The target was the chemotaxis protein CheW from Gluconobacter wancherniae. Its binding site was a largely nonpolar patch formed by strands, nearby loops and the C-terminal end of the chain, and the binder was a helical minibinder of 75 residues.

Target sequence: MEKVLIFTVGSQTYALDAACISEIRGKIQPTPLPGSPKEILGIINIRGKIFPVIDLGVRLSSDVVGEKKVIIIVESKEKSIGILVDNVSDIEDSSKFTLQNLPSTTPKNIQNLVTAIMSEGDRMIFFLEAEKIISEIAAV

Starting binder: PEEDLEDFILSLVTDSGQSPIDWEAVDEFFRRARSPEVRRRLREFLESLRDVLPFMSPRGREIFRRFEEMLRALQ

A model of the two together, with the target as the first chain:
């Protein structure tokens, strides 16, 4: 991992490995899928390719409703999904951050997707593993 | 053109209702899908749509399978 994409969901800041990102789009209204879990908003069609879209704020139980303006398309092992987030900030070198373990008291729903805290001075950023998000969606 | 055919498939597999399938519209769909290039694009679209099968209703999954079978039969 060399670079990370920094983005926000509610009051929290997250990062993804930039190598997993195939596209960043402004929000497209997903087509709802009846009976899907609440965090699955539906599907979008981008030039004939279908992506399920997960509302990351709902999945992580964010207490602040954000603007939900951006969909990040991530890919791992030939599988792709859309992740709805509030805003995307920047791409930064991962080397500027110190990795820290999550506290043992971290809620389980967060531990399932966030594998580390990335810190730089007063900045604390939750590192999300794209593979974990994609695997969770694929495990139906 | 191909977007219309893709939208047709999506409308059927994502329909939350219990309405009968309009088989005349399905027949028209396959008349328009006779071109090898159109068939190739639709097969690629269905492969992409397969990734969301687990989130479809049982009705949506059955409709998807029928489109998959029909396009395969046009080989």
């Amino acid at each position: 991992m060399e670079k990370v994409l920094i983005f926000t969901v509610g009051s929290q800041t997250y990062a993804l490995d930039a190598a997993c990102i195939s596209e960043i789009r402004g929000k497209i209204q997903p087509t709802p899928l009846p009976g899907s879990p609440k965090e699955i908003l539906g599907i979008i069609n981008i030039r004939g390719k279908i992506f399920p879209v997960i509302d990351l704020g709902v999945r992580l139980s964010s207490d602040v409703v954000g603007e939900k303006k951006v969909i990040i398309i991530v890919e791992s092992k030939e599988k792709s999904i859309g992740i709805l987030v509030d805003n995307v900030s920047d791409i930064e070198d991962s080397s500027k951050f110190t990795l820290q373990n999550l506290p043992s008291t971290t809620p389980k729903n967060i531990q399932n997707l966030v594998t580390a805290i990335m810190s730089e001075g007063d900045r604390m950023i939750f590192f999300l593993e794209a593979e974990k998000i994609i695997s969770e969606i694929a495990a139906v | 053109p191909e977007e219309d055919l893709e939208d047709f498939i999506l409308s059927l597999v994502t329909d939350s209702g219990q309405s009968p399938i309009d088989w005349e519209a399905v027949d028209e769909f396959f008349r328009r899908a006779r071109s090898p290039e159109v068939r190739r694009r639709l097969r690629e679209f269905l492969e992409s749509l397969r990734d969301v099968l687990p989130f479809m209703s049982p009705r949506g999954r059955e409709i998807f399978r029928r489109f998959e079978e029909m396009l395969r039969a046009l080989q």

All structures and effects described here came from computational prediction, with no experimental measurement.

At the start, the binder's third helix supplied most of the interface. Its Phe45, Ser48, Leu49 and Val52 gathered around the target's Ile50, while its Phe55 lay against the target's Leu33, Pro37, Ile40, Ile137 and Val140. From the first helix, Glu6 hydrogen-bonded to the target's Asn45, and Thr14 met the target's Thr31 and Leu33. Each step made one substitution in the incumbent, the best binder so far, and was compared with it.

The first step, Leu10 to Ile, was classed as affinity-enhancing in the prediction. In the first helix, leucine had only grazed the target's Ile43, Asn45 and Ile50. Isoleucine settled against the target's Thr31, and the binder's Phe55 picked up the target's Ser36. Branching nearer the backbone may have suited the space beside Thr31. Ile10 was carried forward.

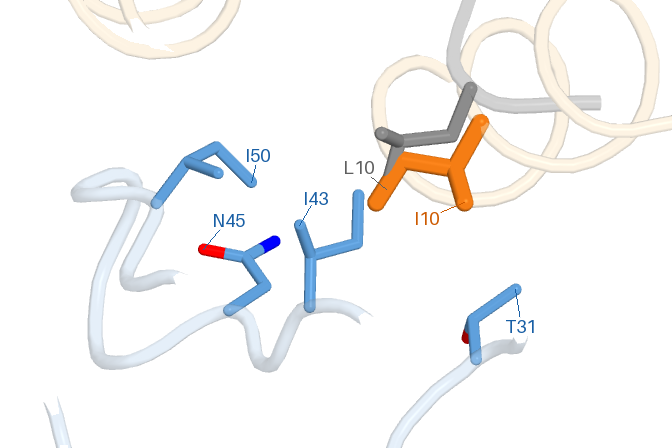
Leu10 to Ile near the target's Thr31, Ile43, Asn45 and Ile50, with the old side chain gray, the new one orange and target residues blue. Here and below, any dashes link polar atoms that lie close in one sampled model; only those that persist from model to model count as bonds in the text.

With Pro54 to Leu, predicted binding went down. Proline, in the third helix, had made only glancing contact with the target's Val140, and leucine rested more fully against it. The contacts did not explain the decline, but added nonpolar contact was evidently not enough here. Pro54 stayed.

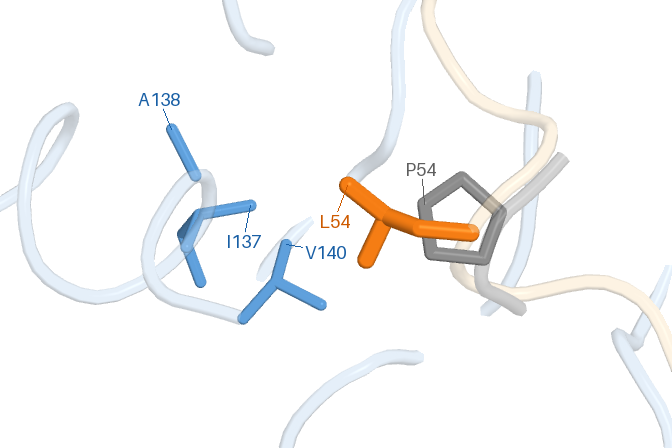
Pro54 to Leu beside the target's Ile137, Ala138 and Val140.

As a result of Arg59 to His, modelled affinity was neither gained nor lost. Neither side chain, in the fourth helix, kept up any contact with the target. The binder's Phe55 lost touch with the target's Ser36 and Pro37, apparently at little cost. The incumbent was unchanged.

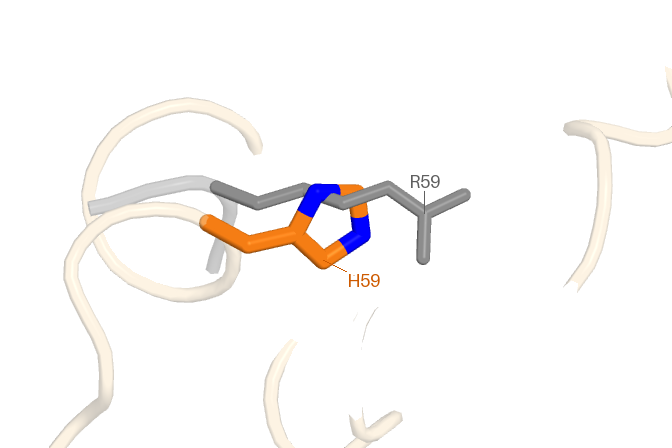
Arg59 to His, with no target residue close enough to draw.

Once Phe45 to Tyr was introduced, binding was expected to fall far below the incumbent's. The phenylalanine had lain against the target's Gly48 and Ile50, whereas the variant could not be placed reliably on the target. The added hydroxyl may have been hard to accommodate, though no contacts were available to support this. Phe45 was kept.

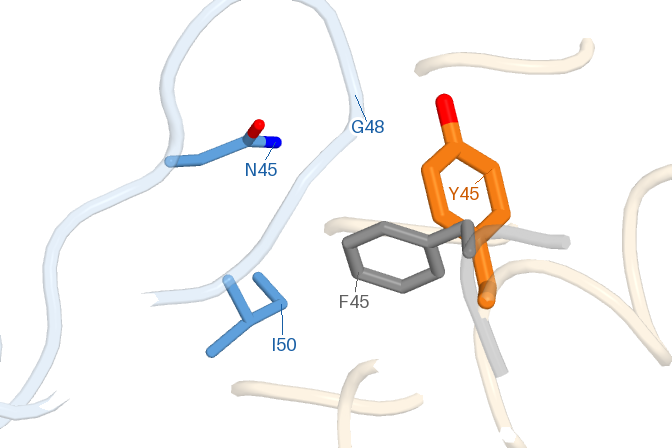
Phe45 to Tyr near the target's Asn45, Gly48 and Ile50.

Relative to the incumbent, Pro54 to His made the predicted interaction stronger. Where proline had just brushed the target's Val140, histidine sat against it and also hydrogen-bonded to the backbone of the target's Ile137. Leucine had reached Val140 too, so the polar bond from the ring was the likelier source of the gain. His54 joined Ile10 in the incumbent.

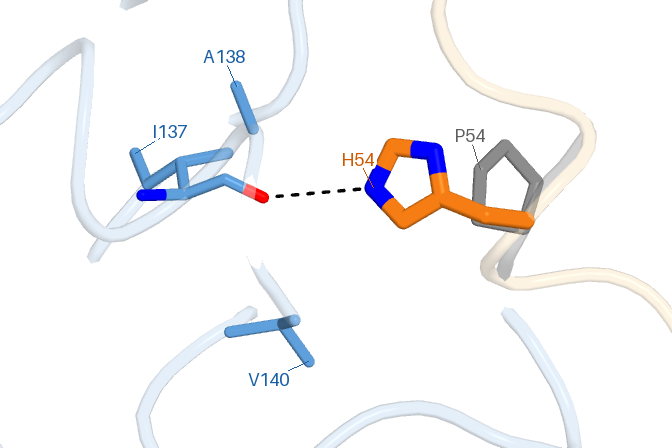
Pro54 to His beside the target's Ile137, Ala138 and Val140.

Phe45 to Tyr, now made alongside His54, was classed as strongly affinity-reducing in the model. This time tyrosine could be placed, and it met the target's Gly48 and Ile50 as phenylalanine had. The binder's His54 gained contact with the target's Ala138, while a backbone hydrogen bond that the incumbent made between its Phe55 and the target's Gly35 disappeared. The hydroxyl may have been partly buried without a partner, or may have nudged the helix. The substitution was dropped.

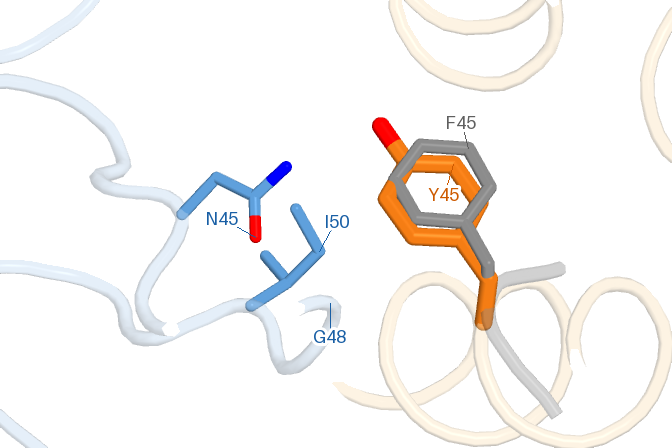
Phe45 to Tyr in the His54 binder, near the target's Asn45, Gly48 and Ile50.

With Phe45 to Ile, computed binding dropped sharply. Isoleucine retained the target's Ile50 but not Gly48, and the binder's Ser48 and Val52 lost the target's Lys49 and Ile50, respectively. The first helix also changed partners: Asp7 took over from Glu6 in bonding to the target's Asn45, while Glu6 met the target's Gly48 and Ile10 its Ile43. A shorter, branched side chain seemed unable to preserve the original seating. Phe45 remained.

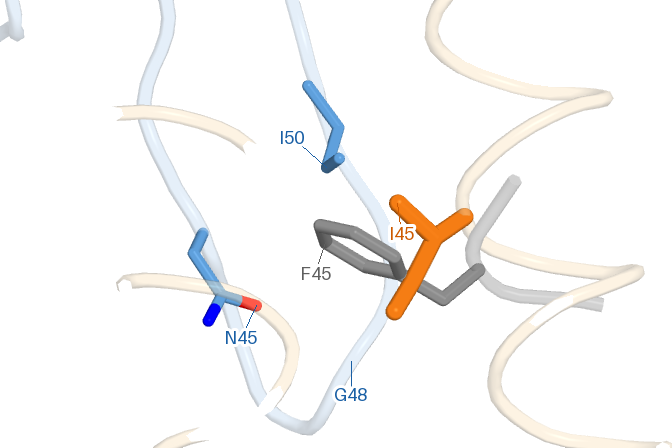
Phe45 to Ile near the target's Asn45, Gly48 and Ile50.

As a result of Phe45 to Leu, much predicted affinity was lost. Leucine likewise reached the target's Ile50 but not Gly48, and the binder's Val52 again came away from Ile50. Glycine leaves its backbone exposed, and a flat ring probably covered that surface better than either aliphatic side chain. The incumbent stood.

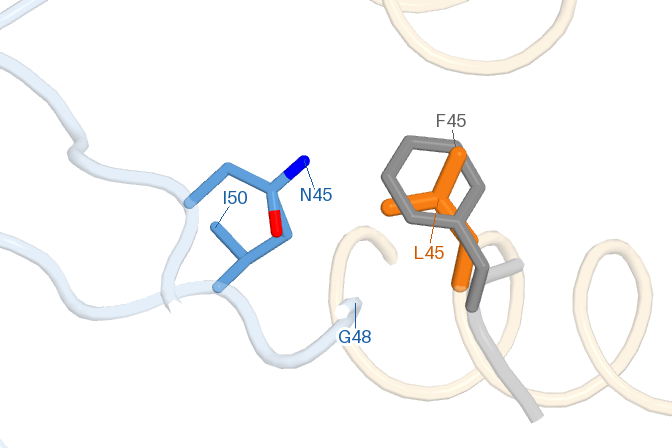
Phe45 to Leu near the target's Asn45, Gly48 and Ile50.

Once His54 to Val was made, binding was expected to decrease. Valine could not form histidine's hydrogen bond to the target's Ile137 backbone and scarcely reached Val140. This supported the view that the position benefited from both reach and a polar group. His54 was retained.

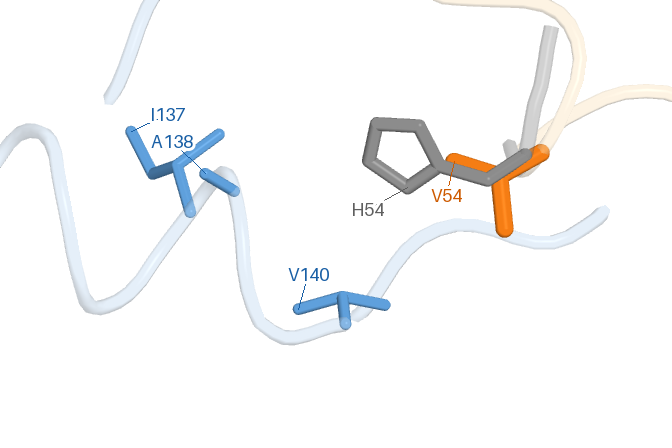
His54 to Val beside the target's Ile137, Ala138 and Val140.

Relative to the incumbent, Ile10 to Phe made the modelled interaction far weaker. Isoleucine had by then been touching the target's Thr31 and Asn45, and the ring added Ile43 and Ile50. However, the binder's Asp7 replaced Glu6 as the partner of Asn45, its Ser48 lost the target's Lys49, and its Phe55 lost the backbone bond to the target's Gly35. The extra bulk probably displaced the binder, so more local contact came with a poorer overall fit. Ile10 stayed.

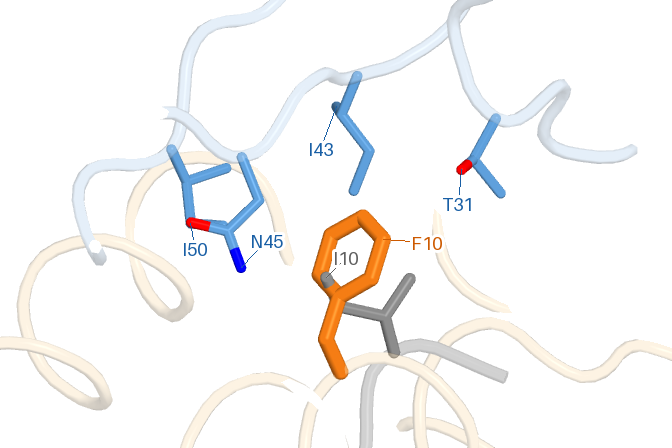
Ile10 to Phe among the target's Thr31, Ile43, Asn45 and Ile50.

Glu6 to Lys was classed as affinity-reducing in the prediction. Glutamate's hydrogen bond to the target's Asn45 gave way to faint contact with Asn45 and Gly48. The binder's Ser16 gained the target's Pro34, but the Phe55 bond to the target's Gly35 was lost. A carboxylate can accept a hydrogen bond from asparagine's amide, which lysine cannot, and this plausibly contributed. Glu6 was kept.

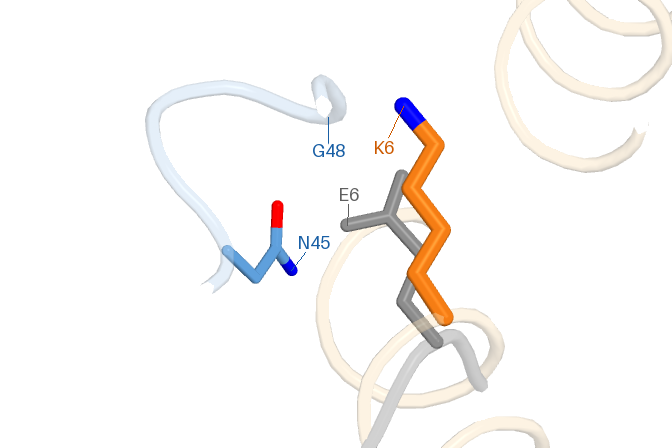
Glu6 to Lys near the target's Asn45 and Gly48.

With Ser48 to Glu, predicted binding went down steeply. Both side chains lay against the target's Lys49 and Ile50, but only serine hydrogen-bonded to the Ile50 backbone. Glutamate probably brought too much length and charge to a spot suited to a small hydroxyl, and it formed no salt bridge with the nearby Lys49. Ser48 remained.

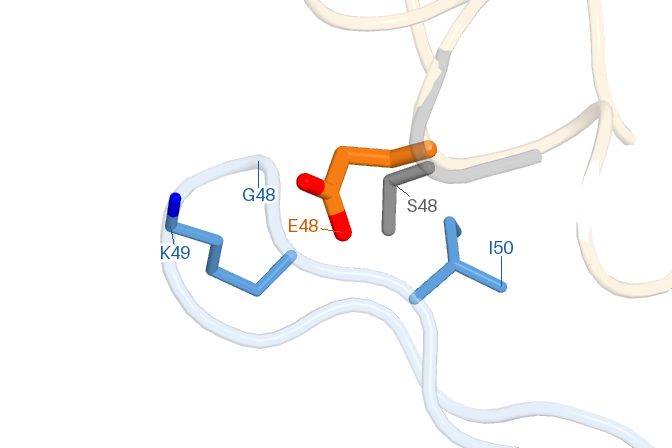
Ser48 to Glu beside the target's Gly48, Lys49 and Ile50.

As a result of Glu6 to Leu, computed affinity suffered a large loss. Like lysine, leucine gave up the hydrogen bond and only skimmed the target's Asn45 and Gly48. It may have fared worse than lysine because it left a nonpolar group in a polar setting. The incumbent was unchanged.

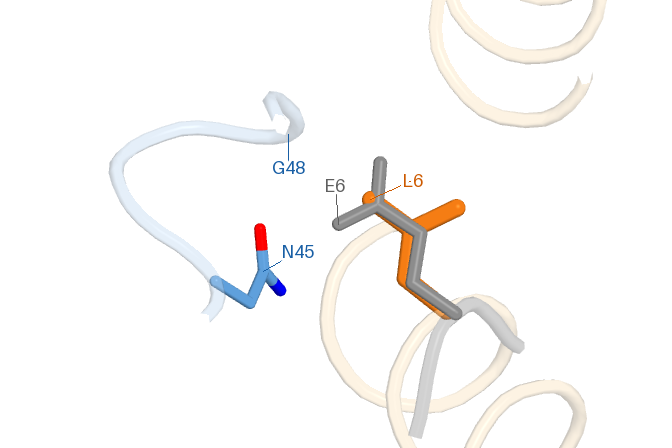
Glu6 to Leu near the target's Asn45 and Gly48.

Once Phe55 to Leu was introduced, binding was expected to increase over the incumbent's. Leucine kept the target's Leu33, Ile40 and Val140 but gave up Ser36, Pro37, Ile137 and the backbone bond to Gly35. The binder's His54 gained the target's Ala138, while its Ser48 lost the target's Lys49. The smaller side chain may have fitted this nonpolar hollow more comfortably, though the contacts alone did not account for the gain. Leu55 was carried forward.

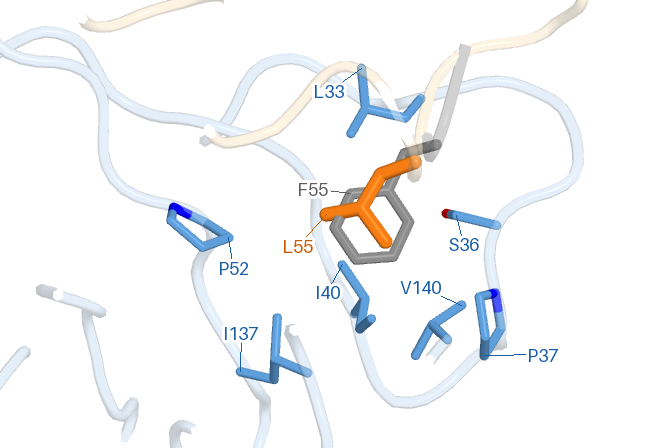
Phe55 to Leu among the target's Leu33, Ser36, Pro37, Ile40, Ile137 and Val140.

Relative to the incumbent, Phe45 to Arg made the predicted interaction much weaker. The ring had covered the target's Gly48 and Ile50, and with arginine no dependable bound arrangement emerged. A flexible, charged side chain was presumably a poor match for that surface. Phe45 stayed.

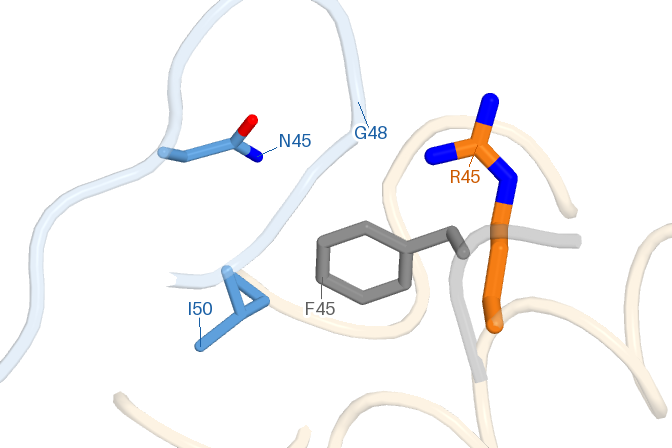
Phe45 to Arg near the target's Asn45, Gly48 and Ile50.

Ser57 to Thr was classed as affinity-neutral in the model. In the loop after the third helix, threonine turned serine's light touch on the target's Pro34 into fuller contact. One extra methyl group at the rim apparently mattered little, and Ser57 was retained.

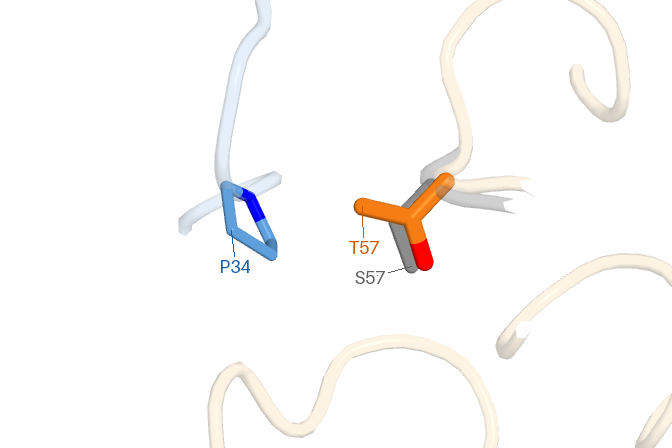
Ser57 to Thr beside the target's Pro34.

With Gln75 to Asn, predicted binding stayed put. Neither amide, at the binder's C-terminus, had lasting contact with the target, so shortening the side chain presumably left the interface alone. The substitution was not kept.

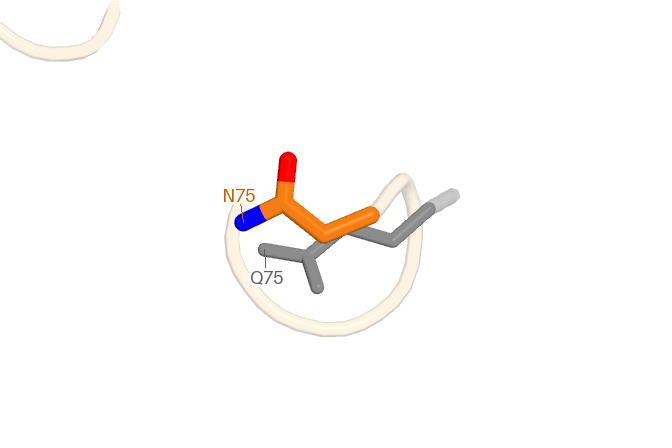
Gln75 to Asn, with no target residue near enough to show.

The best design overall combined Leu10 to Ile, Pro54 to His and Phe55 to Leu. It was predicted to bind far better than the starting binder, and its interface was modelled with confidence.

Final binder: PEEDLEDFIISLVTDSGQSPIDWEAVDEFFRRARSPEVRRRLREFLESLRDVLHLMSPRGREIFRRFEEMLRALQ

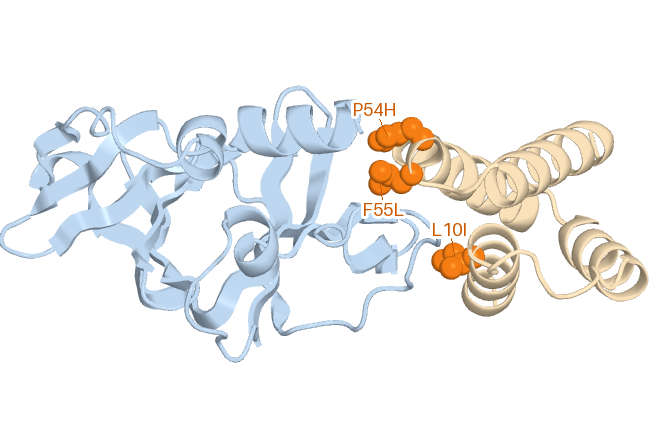
The whole final complex, with the target pale blue, the binder pale orange and the side chains that differ from the start as orange spheres.

For this target, the predictions favored a close nonpolar fit supported by a few specific hydrogen bonds. At the center, they favored Phe at binder position 45 over the target's Gly48 and Ile50, and a small hydroxyl at position 48 to bond with the Ile50 backbone. The binder's Leu49, Val52 and Thr14 added packing but were never varied. In the first helix, they favored Glu at position 6 for the target's Asn45 and Ile at position 10 for its Thr31. Toward the target's C-terminus, they favored His at position 54 to reach the Ile137 backbone, and Leu at position 55 against Leu33, Ile40 and Val140.

The predictions argued against Tyr, Ile, Leu or Arg at binder position 45, Glu at 48, Lys or Leu at 6, a bulky ring at 10, and Leu or Val at 54. The substitutions tried at 57, 59 and 75 made little difference. Extra contacts were no guarantee of better predicted binding, especially where a larger side chain disturbed the hydrogen bonds already in place.